Designing a minibinder for UPF0235 protein I41_22830

The starting design is a helical minibinder of 93 residues that rests its third and fourth helices against the target, UPF0235 protein I41_22830 from Pirellulales. All structures and binding outcomes here are computed, and none has been checked by experiment.

Target, possibly one domain of the protein: MTPLESHPQGAVIRVKARPGARRNALAGHHDGALRVDVTAAPEKGKANDAIIVLLAKSFGIAKSSIELISSPANPQKRFLLAGVDLAAVEKRLSELL

Starting binder: SKEEEEAIKKGQALVKSFAKRVKSEGEDAVADELVAEFQKETGMSEEDAAFQLQWIAFELGADAKGEDKKNYLKLMKALGRKVEALEALEALQ

Here is the predicted structure of the unmutated complex.
Amino acid sequence: MTPLESHPQGAVIRVKARPGARRNALAGHHDGALRVDVTAAPEKGKANDAIIVLLAKSFGIAKSSIELISSPANPQKRFLLAGVDLAAVEKRLSELL
Amino acid sequence: SKEEEEAIKKGQALVKSFAKRVKSEGEDAVADELVAEFQKETGMSEEDAAFQLQWIAFELGADAKGEDKKNYLKLMKALGRKVEALEALEALQ
């Protein structure tokens, strides 16, 4: 099961973040979600911002094109990648993992 | 959603309570019981429960000081080991 799904404005990626990691990094996928390591940023919002930065870098798109669309407190996160082609981001994701 | 917020509140209460037992009982044993109780209260799978509790323990530890902080972070690490173990078992199936 892919962590990516189609959206009218682009694609949505499901992310499960592991807190307390030594660095921000993509960590594979599991059960239809992209695993992402995040460092121990204690402030609310910092973990979500770090994920956005990592996704932007990984997919080569602007940070402003990425929006958290699930509840900020929900550890099973959904991010909209606006203006992307699903097939292109699926290919890019397979190259990264 | 309101259901997600209620689960988070239940998890926060359980983590705060169970963290006090870490020193006397060990974080792995406490984490196992914590996950089981959270599953009972929420109906979550073991993996989803452990994953959510890991995040809750992390955030409580970030706000805490002293012995409480130490216990929360020990629980977070034990829960992380449990999540990794459950993921590894599922990958074999």

On binder helix 3, F51, W55 and F58 cover a largely nonpolar patch formed by the target's A17, P19, A41, A47 and P75. Acidic binder residues flank them: E47 and E87 pair with target R35, D48 with target K16, and E84 with target R18. Each design below is made from the incumbent, the best design so far, and compared with it.

Design 1. Do F51M, K77R, G80R and V83D together make the binder–target association less stable? Prediction: No, it becomes more stable. On helix 3, M51 keeps target K16 and P75 and trades A17 for Q76. On helix 4, positions 80 and 83 gain contacts. R80 forms a salt bridge with target D37 and a hydrogen bond to the P19 backbone, despite lying against the like-charged R18. D83 pairs with target R18 and R35, while binder position 77 still has no steady contact. The new charge pairs plausibly help, but no swap is isolated. All four carry forward in the new incumbent.

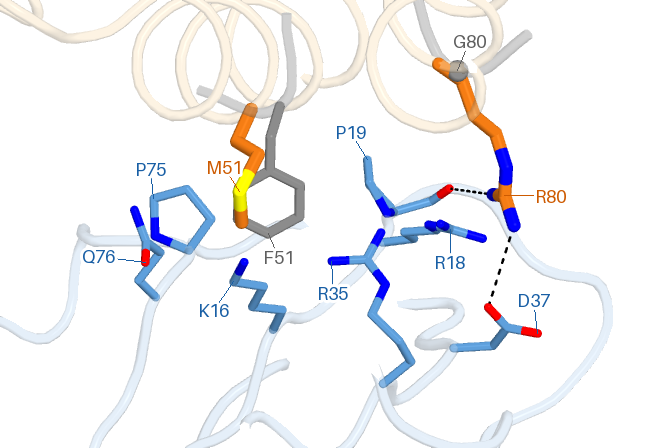
F51M and G80R near target K16, R18, D37 and P75, with old side chains gray, new ones orange and target residues blue. Throughout, dashed lines are the polar contacts of just the one model drawn; the description keeps to bonds found in a majority of the models.

Design 2. Weaker or stronger: the binder with E4R? Prediction: Weaker. Either side chain at this helix 1 position only grazes target N74. Elsewhere, binder D48 gains a salt bridge to target K16, but the binder's E84, E87 and M51 lose contacts with target R18, H30 and Q76, respectively. Added positive charge may suit this basic surface poorly, though the local contact explains little. E4 stays.

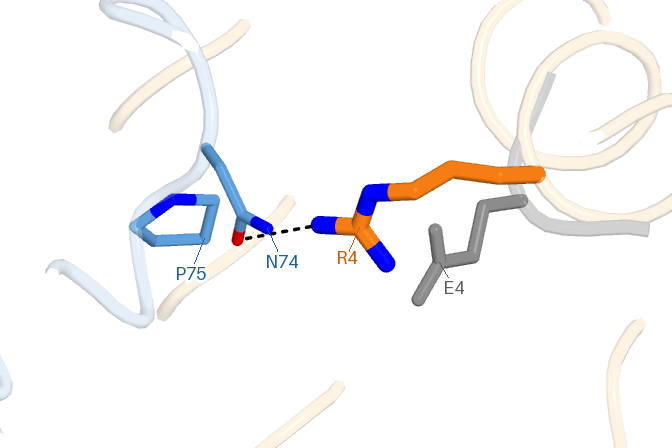
E4R beside target N74 and P75, with the old binder overlaid on the new pose.

Design 3. Is binding preserved, improved or reduced following Q54E? Prediction: Preserved. Glutamate is about the size of glutamine and sits against target P19 from helix 3 in the same way. Binder Q52 gains a hydrogen bond to the target's A73 backbone, while the salt bridges from binder R80 to target D37 and binder E87 to target R18 disappear. The incumbent stands.

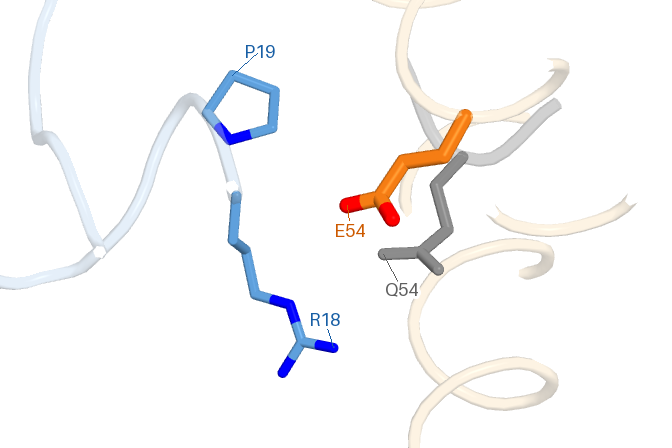
Q54E beside target R18 and P19.

Design 4. Do D48E, M51G, F58Q and E87K weaken binding? Prediction: Yes, greatly. No reliable bound arrangement emerges. In the incumbent, D48 only brushes the target, but M51 covers its K16, P75 and Q76, F58 covers its P19, A40 and A41, and E87 pairs with its R18 and R35. Losing nonpolar surface and reversing a charge could both contribute. None of the swaps is kept.

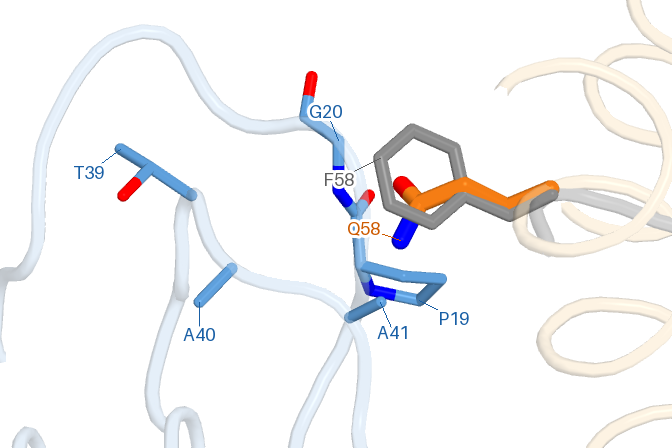
F58Q near target P19, A40 and A41, overlaid on the incumbent's pose.

Design 5. If F58Y is introduced, does binding go down? Prediction: No, it holds steady. Tyrosine keeps the ring against target P19, A40 and A41, reaches P42 and A47 as well, and hydrogen-bonds to the A41 backbone. The extra contacts bring no clear gain, which suggests that the shared aromatic ring does the main work. F58 remains.

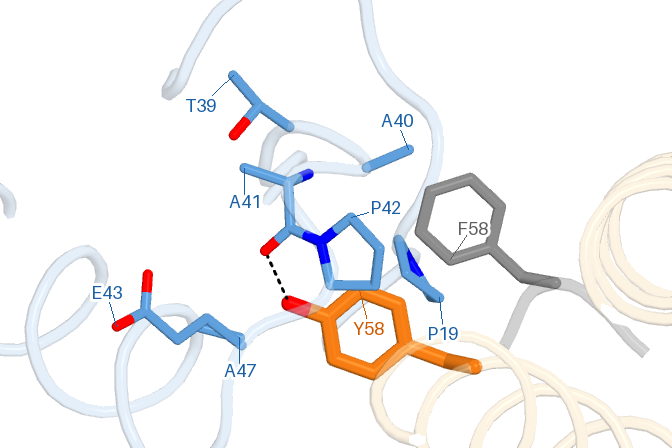
F58Y among target P19, A40, A41, P42 and A47.

Design 6. Following E59M, how does the binder compare with the incumbent? Prediction: It binds comparably. The glutamate on helix 3 has no lasting contact with the target, whereas methionine reaches the target's loop residue P42. This peripheral nonpolar contact seems to add little, and the swap is set aside.

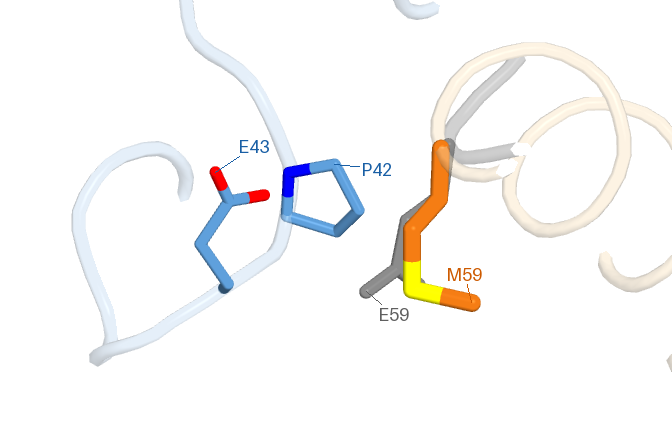
E59M near target P42 and E43.

Design 7. Does E87K make the association less stable? Prediction: Yes, it becomes less stable. E87, on helix 4, pairs with target R18 and R35 and rests against H30. With lysine there, the binder has no dependable placement. A positive side chain would both forfeit the salt bridges and face repulsion from the arginines. The incumbent is unchanged.

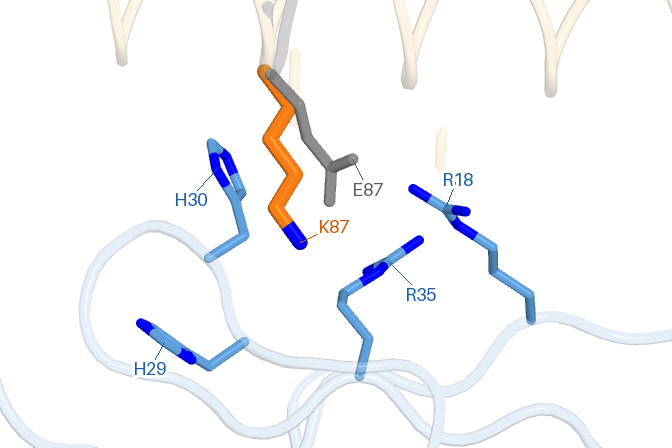
E87K near target R18, H30 and R35, overlaid on the incumbent's pose.

Design 8. Weaker or stronger: the binder with E87G? Prediction: Weaker. Again the bound position is uncertain. Glycine brings no positive charge, so repulsion cannot account for both results at this site. The likelier common cause is the loss of glutamate's pairing with target R18 and R35, although glycine may also loosen the helix. E87 is retained.

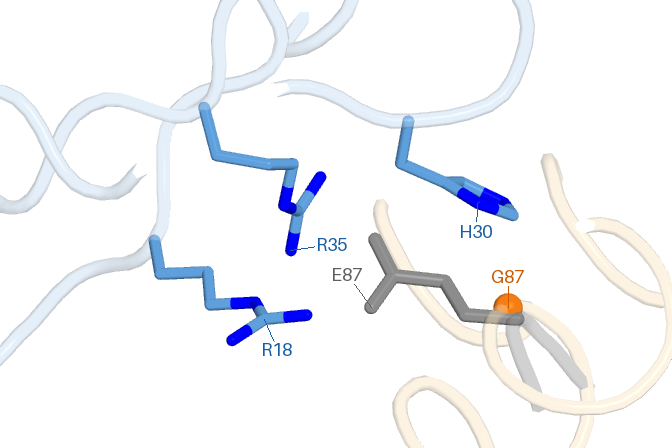
E87G near target R18, H30 and R35, overlaid on the incumbent's pose.

Design 9. Is binding preserved, improved or reduced following Q52M? Prediction: Improved. Glutamine on helix 3 lies against target P75, while methionine makes only glancing contact with N74 and P75. A less polar side chain may suit the edge of this proline-containing loop, but the contacts do not explain the gain. M52 joins the incumbent.

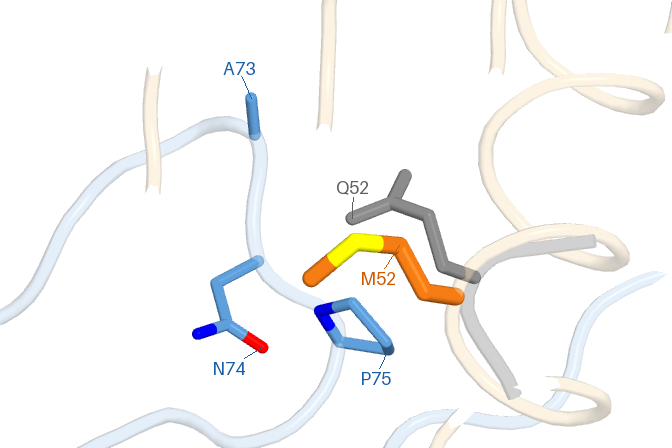
Q52M beside target A73, N74 and P75.

Design 10. Do M51D, W55D, M76L and E90K weaken binding? Prediction: Yes, severely. The binder cannot be placed with confidence. In the incumbent, W55 spans target A17, P19, V38, A47, A73, P75 and K77, with M51 alongside. On helix 4, M76 covers target P19 and G20, and E90 lies near the like-charged D31. Small, charged aspartates seem poor substitutes in the nonpolar centre, but the blame cannot be assigned to one swap. All are discarded.

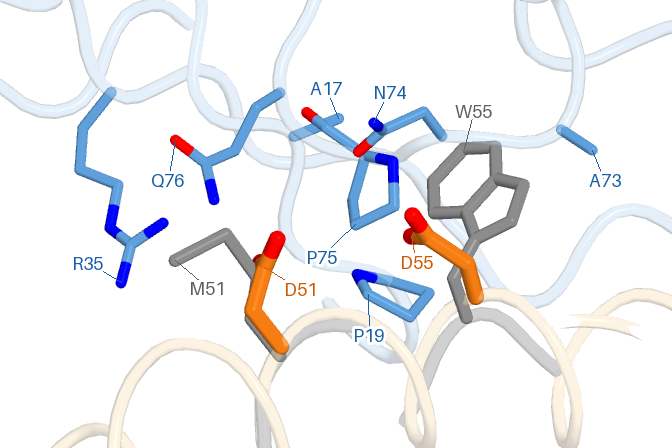
W55D and M51D near target A17, P19, R35 and P75, overlaid on the incumbent's pose.

Design 11. If E4D, Q54F, R80Y and E87K are introduced, does binding go down? Prediction: Yes, it drops sharply. No trustworthy pose results. The swaps shorten E4, which now hydrogen-bonds to target N74 in the incumbent, and put a large ring where Q54 meets target P19. They also remove the charges that pair R80 with target D37 and E87 with the target arginines. E87K is unfavorable alone, but the others' shares are unknown. The incumbent stays.

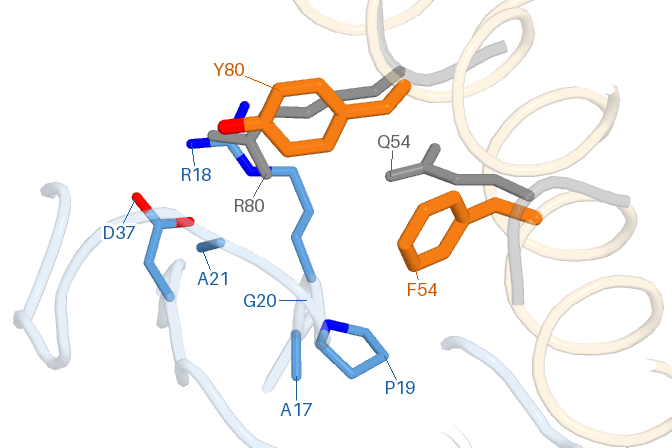
R80Y and Q54F near target R18, P19, G20 and D37.

Design 12. Following L73A, how does the binder compare with the incumbent? Prediction: It binds worse. Neither leucine nor alanine at this helix 4 position has a steady contact with the target, so the interface offers no explanation. Leucine may support the binder's own fold. It is kept.

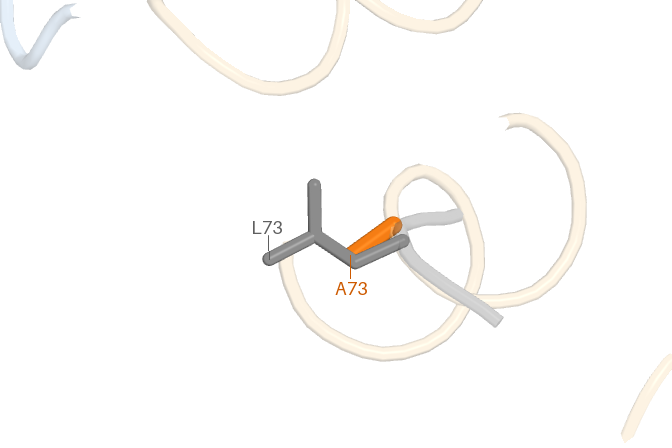
L73A on the binder, with no target residue near enough to draw.

Design 13. Do M51D, W55F, G61N and A62Y make the association less stable? Prediction: Yes, much less stable. D51 forms salt bridges with target K16 and R35 but gives up methionine's contacts with P75 and Q76. The smaller F55 no longer reaches target V38 or A73. N61 stays clear of the target, while Y62 replaces a light touch with packing on target A41, E43 and K44 and a backbone hydrogen bond. Binder D83 also loses target R18. The new contacts may not repay the thinner central packing, though no swap is tested alone. None carries forward.

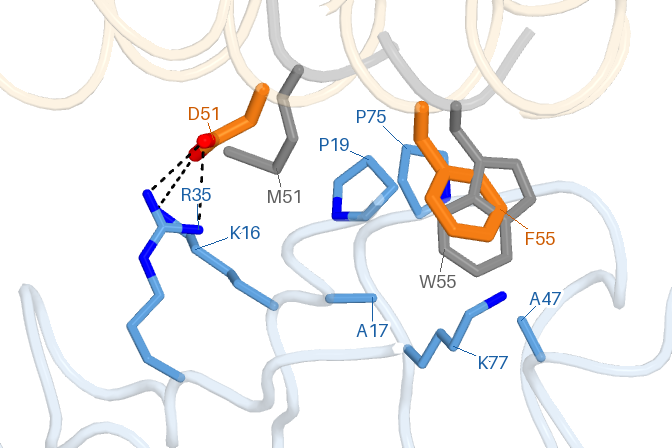
W55F and M51D among target K16, A17, P19, R35 and P75.

Design 14. Weaker or stronger: the binder with E47G, F58Y, R80H and E87V? Prediction: Much weaker. G47 loses the hydrogen bond to target H30. H80 still hydrogen-bonds to the target's P19 backbone but no longer pairs with D37, and V87 merely skims target R18 and R35. Y58 again bonds to the target's A41 backbone. Since F58Y alone is neutral in design 5, the lost polar contacts are the likelier cause. The incumbent holds.

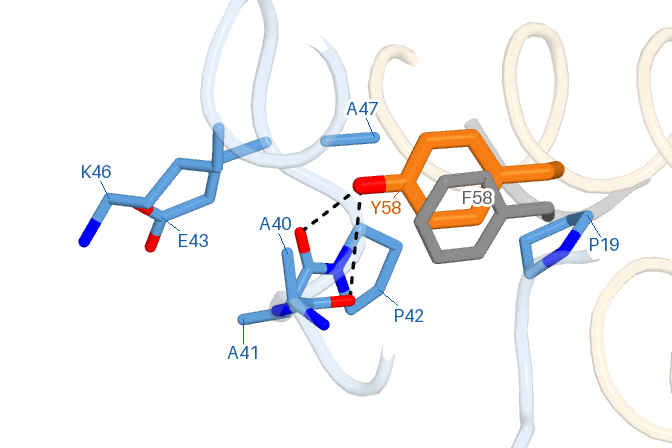
F58Y near target P19, A41, P42 and A47.

Design 15. Is binding preserved, improved or reduced following E47S? Prediction: Greatly reduced. E47, on helix 3, hydrogen-bonds to target H30, whereas the short serine makes no steady contact. Binder W55 also loses target A73, and new contacts with target P42 and P75 do not compensate. Together with G47 in design 14, this suggests that the position needs glutamate's reach and perhaps its charge. E47 stays.

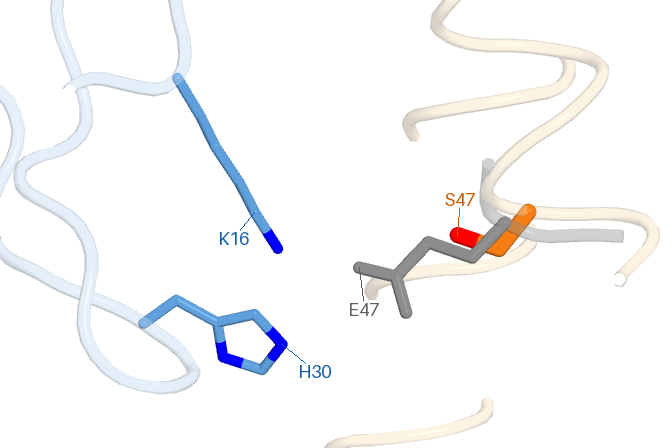
E47S near target K16 and H30.

Design 16. Does F58V weaken binding? Prediction: Yes, by a wide margin. Valine keeps target P19 but falls short of A40 and A47, and binder M51, E84 and E87 each lose a contact. With tyrosine tolerated here, the inference is that a nonpolar side chain is not enough and a broad ring is needed to span the patch. F58 is retained.

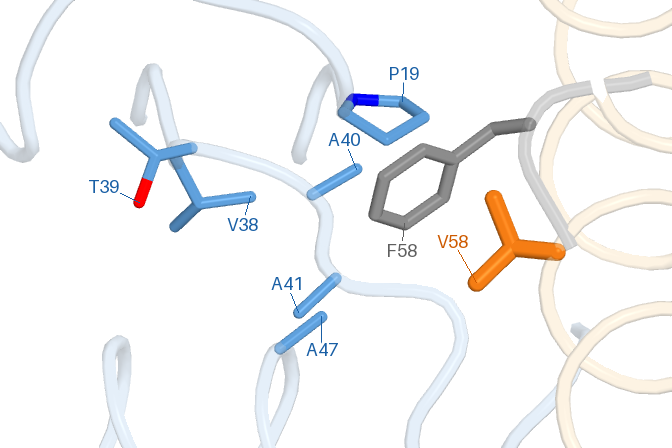
F58V near target P19, A40 and A47.

Design 17. If Q54G is introduced, does binding go down? Prediction: No, it goes up substantially. Glutamine presses against target P19, which glycine hardly touches. Binder M52 now settles on target P75 and binder D83 on target R18, although E84 loses its salt bridge to that arginine. Glycine usually costs helix stability, but here removing the side chain may let the binder seat better around P19. G54 enters the incumbent.

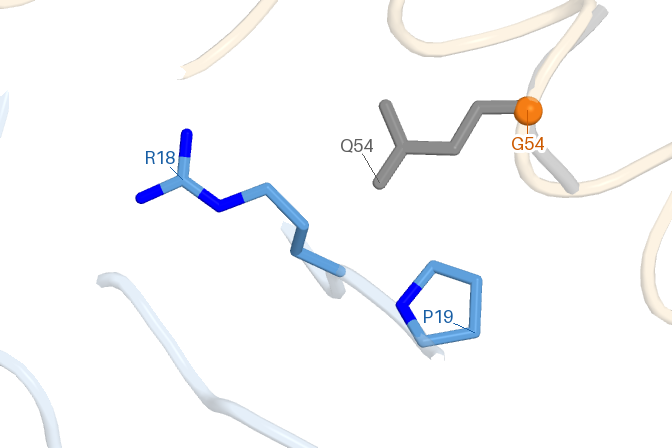
Q54G beside target R18 and P19.

Design 18. Following G54Y, how does the binder compare with the incumbent? Prediction: It binds far worse. Tyrosine lies against target R18 and P19 and hydrogen-bonds to the P19 backbone, while binder E4 loses target N74 and binder I8 shifts from target A73 to N74 and P75. Glutamine and glutamate are equivalent here and glycine is preferred to glutamine, so bulk probably disturbs the fit even when it adds contacts. G54 stays.

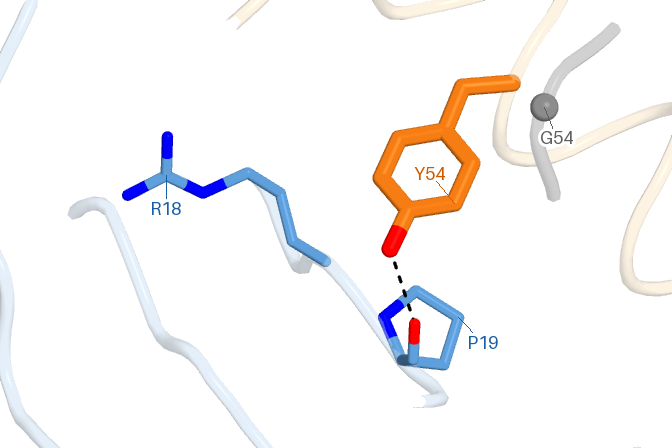
G54Y beside target R18 and P19.

The best design overall is design 17, which carries F51M, Q52M, Q54G, K77R, G80R and V83D. Its interface is modelled with confidence, and it is predicted to bind far better than the start.

Final binder: SKEEEEAIKKGQALVKSFAKRVKSEGEDAVADELVAEFQKETGMSEEDAAMMLGWIAFELGADAKGEDKKNYLKLMRALRRKDEALEALEALQ

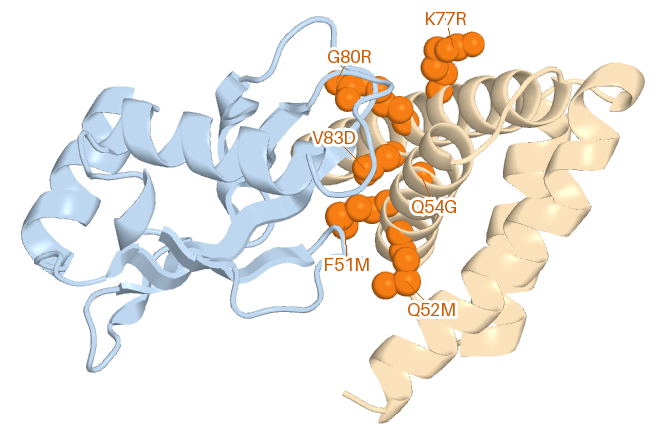
The final complex, with the target pale blue, the binder pale orange and side chains that differ from the start as orange spheres.

Against this target, the predictions favor a nonpolar centre on helix 3. Binder W55 spans the patch around target P19 and P75, methionines at 51 and 52 meet P75, and position 58 needs an aromatic ring, either phenylalanine or tyrosine. Position 54, beside target P19, does best with glycine. Support for W55 and M51 comes only from their contacts and from combined swaps.

Around that centre, the predictions favor glutamate at binder position 47 for target H30 and at 87 for target R18 and R35. D83 meets the same arginines and R80 pairs with target D37, though neither is tested alone. They argue against bulk at 54, valine at 58, a short side chain at 47, loss of the acid at 87, arginine at 4 and trimming the binder's L73. Extra contacts along the target's A41–P42 loop bring no predicted gain on their own.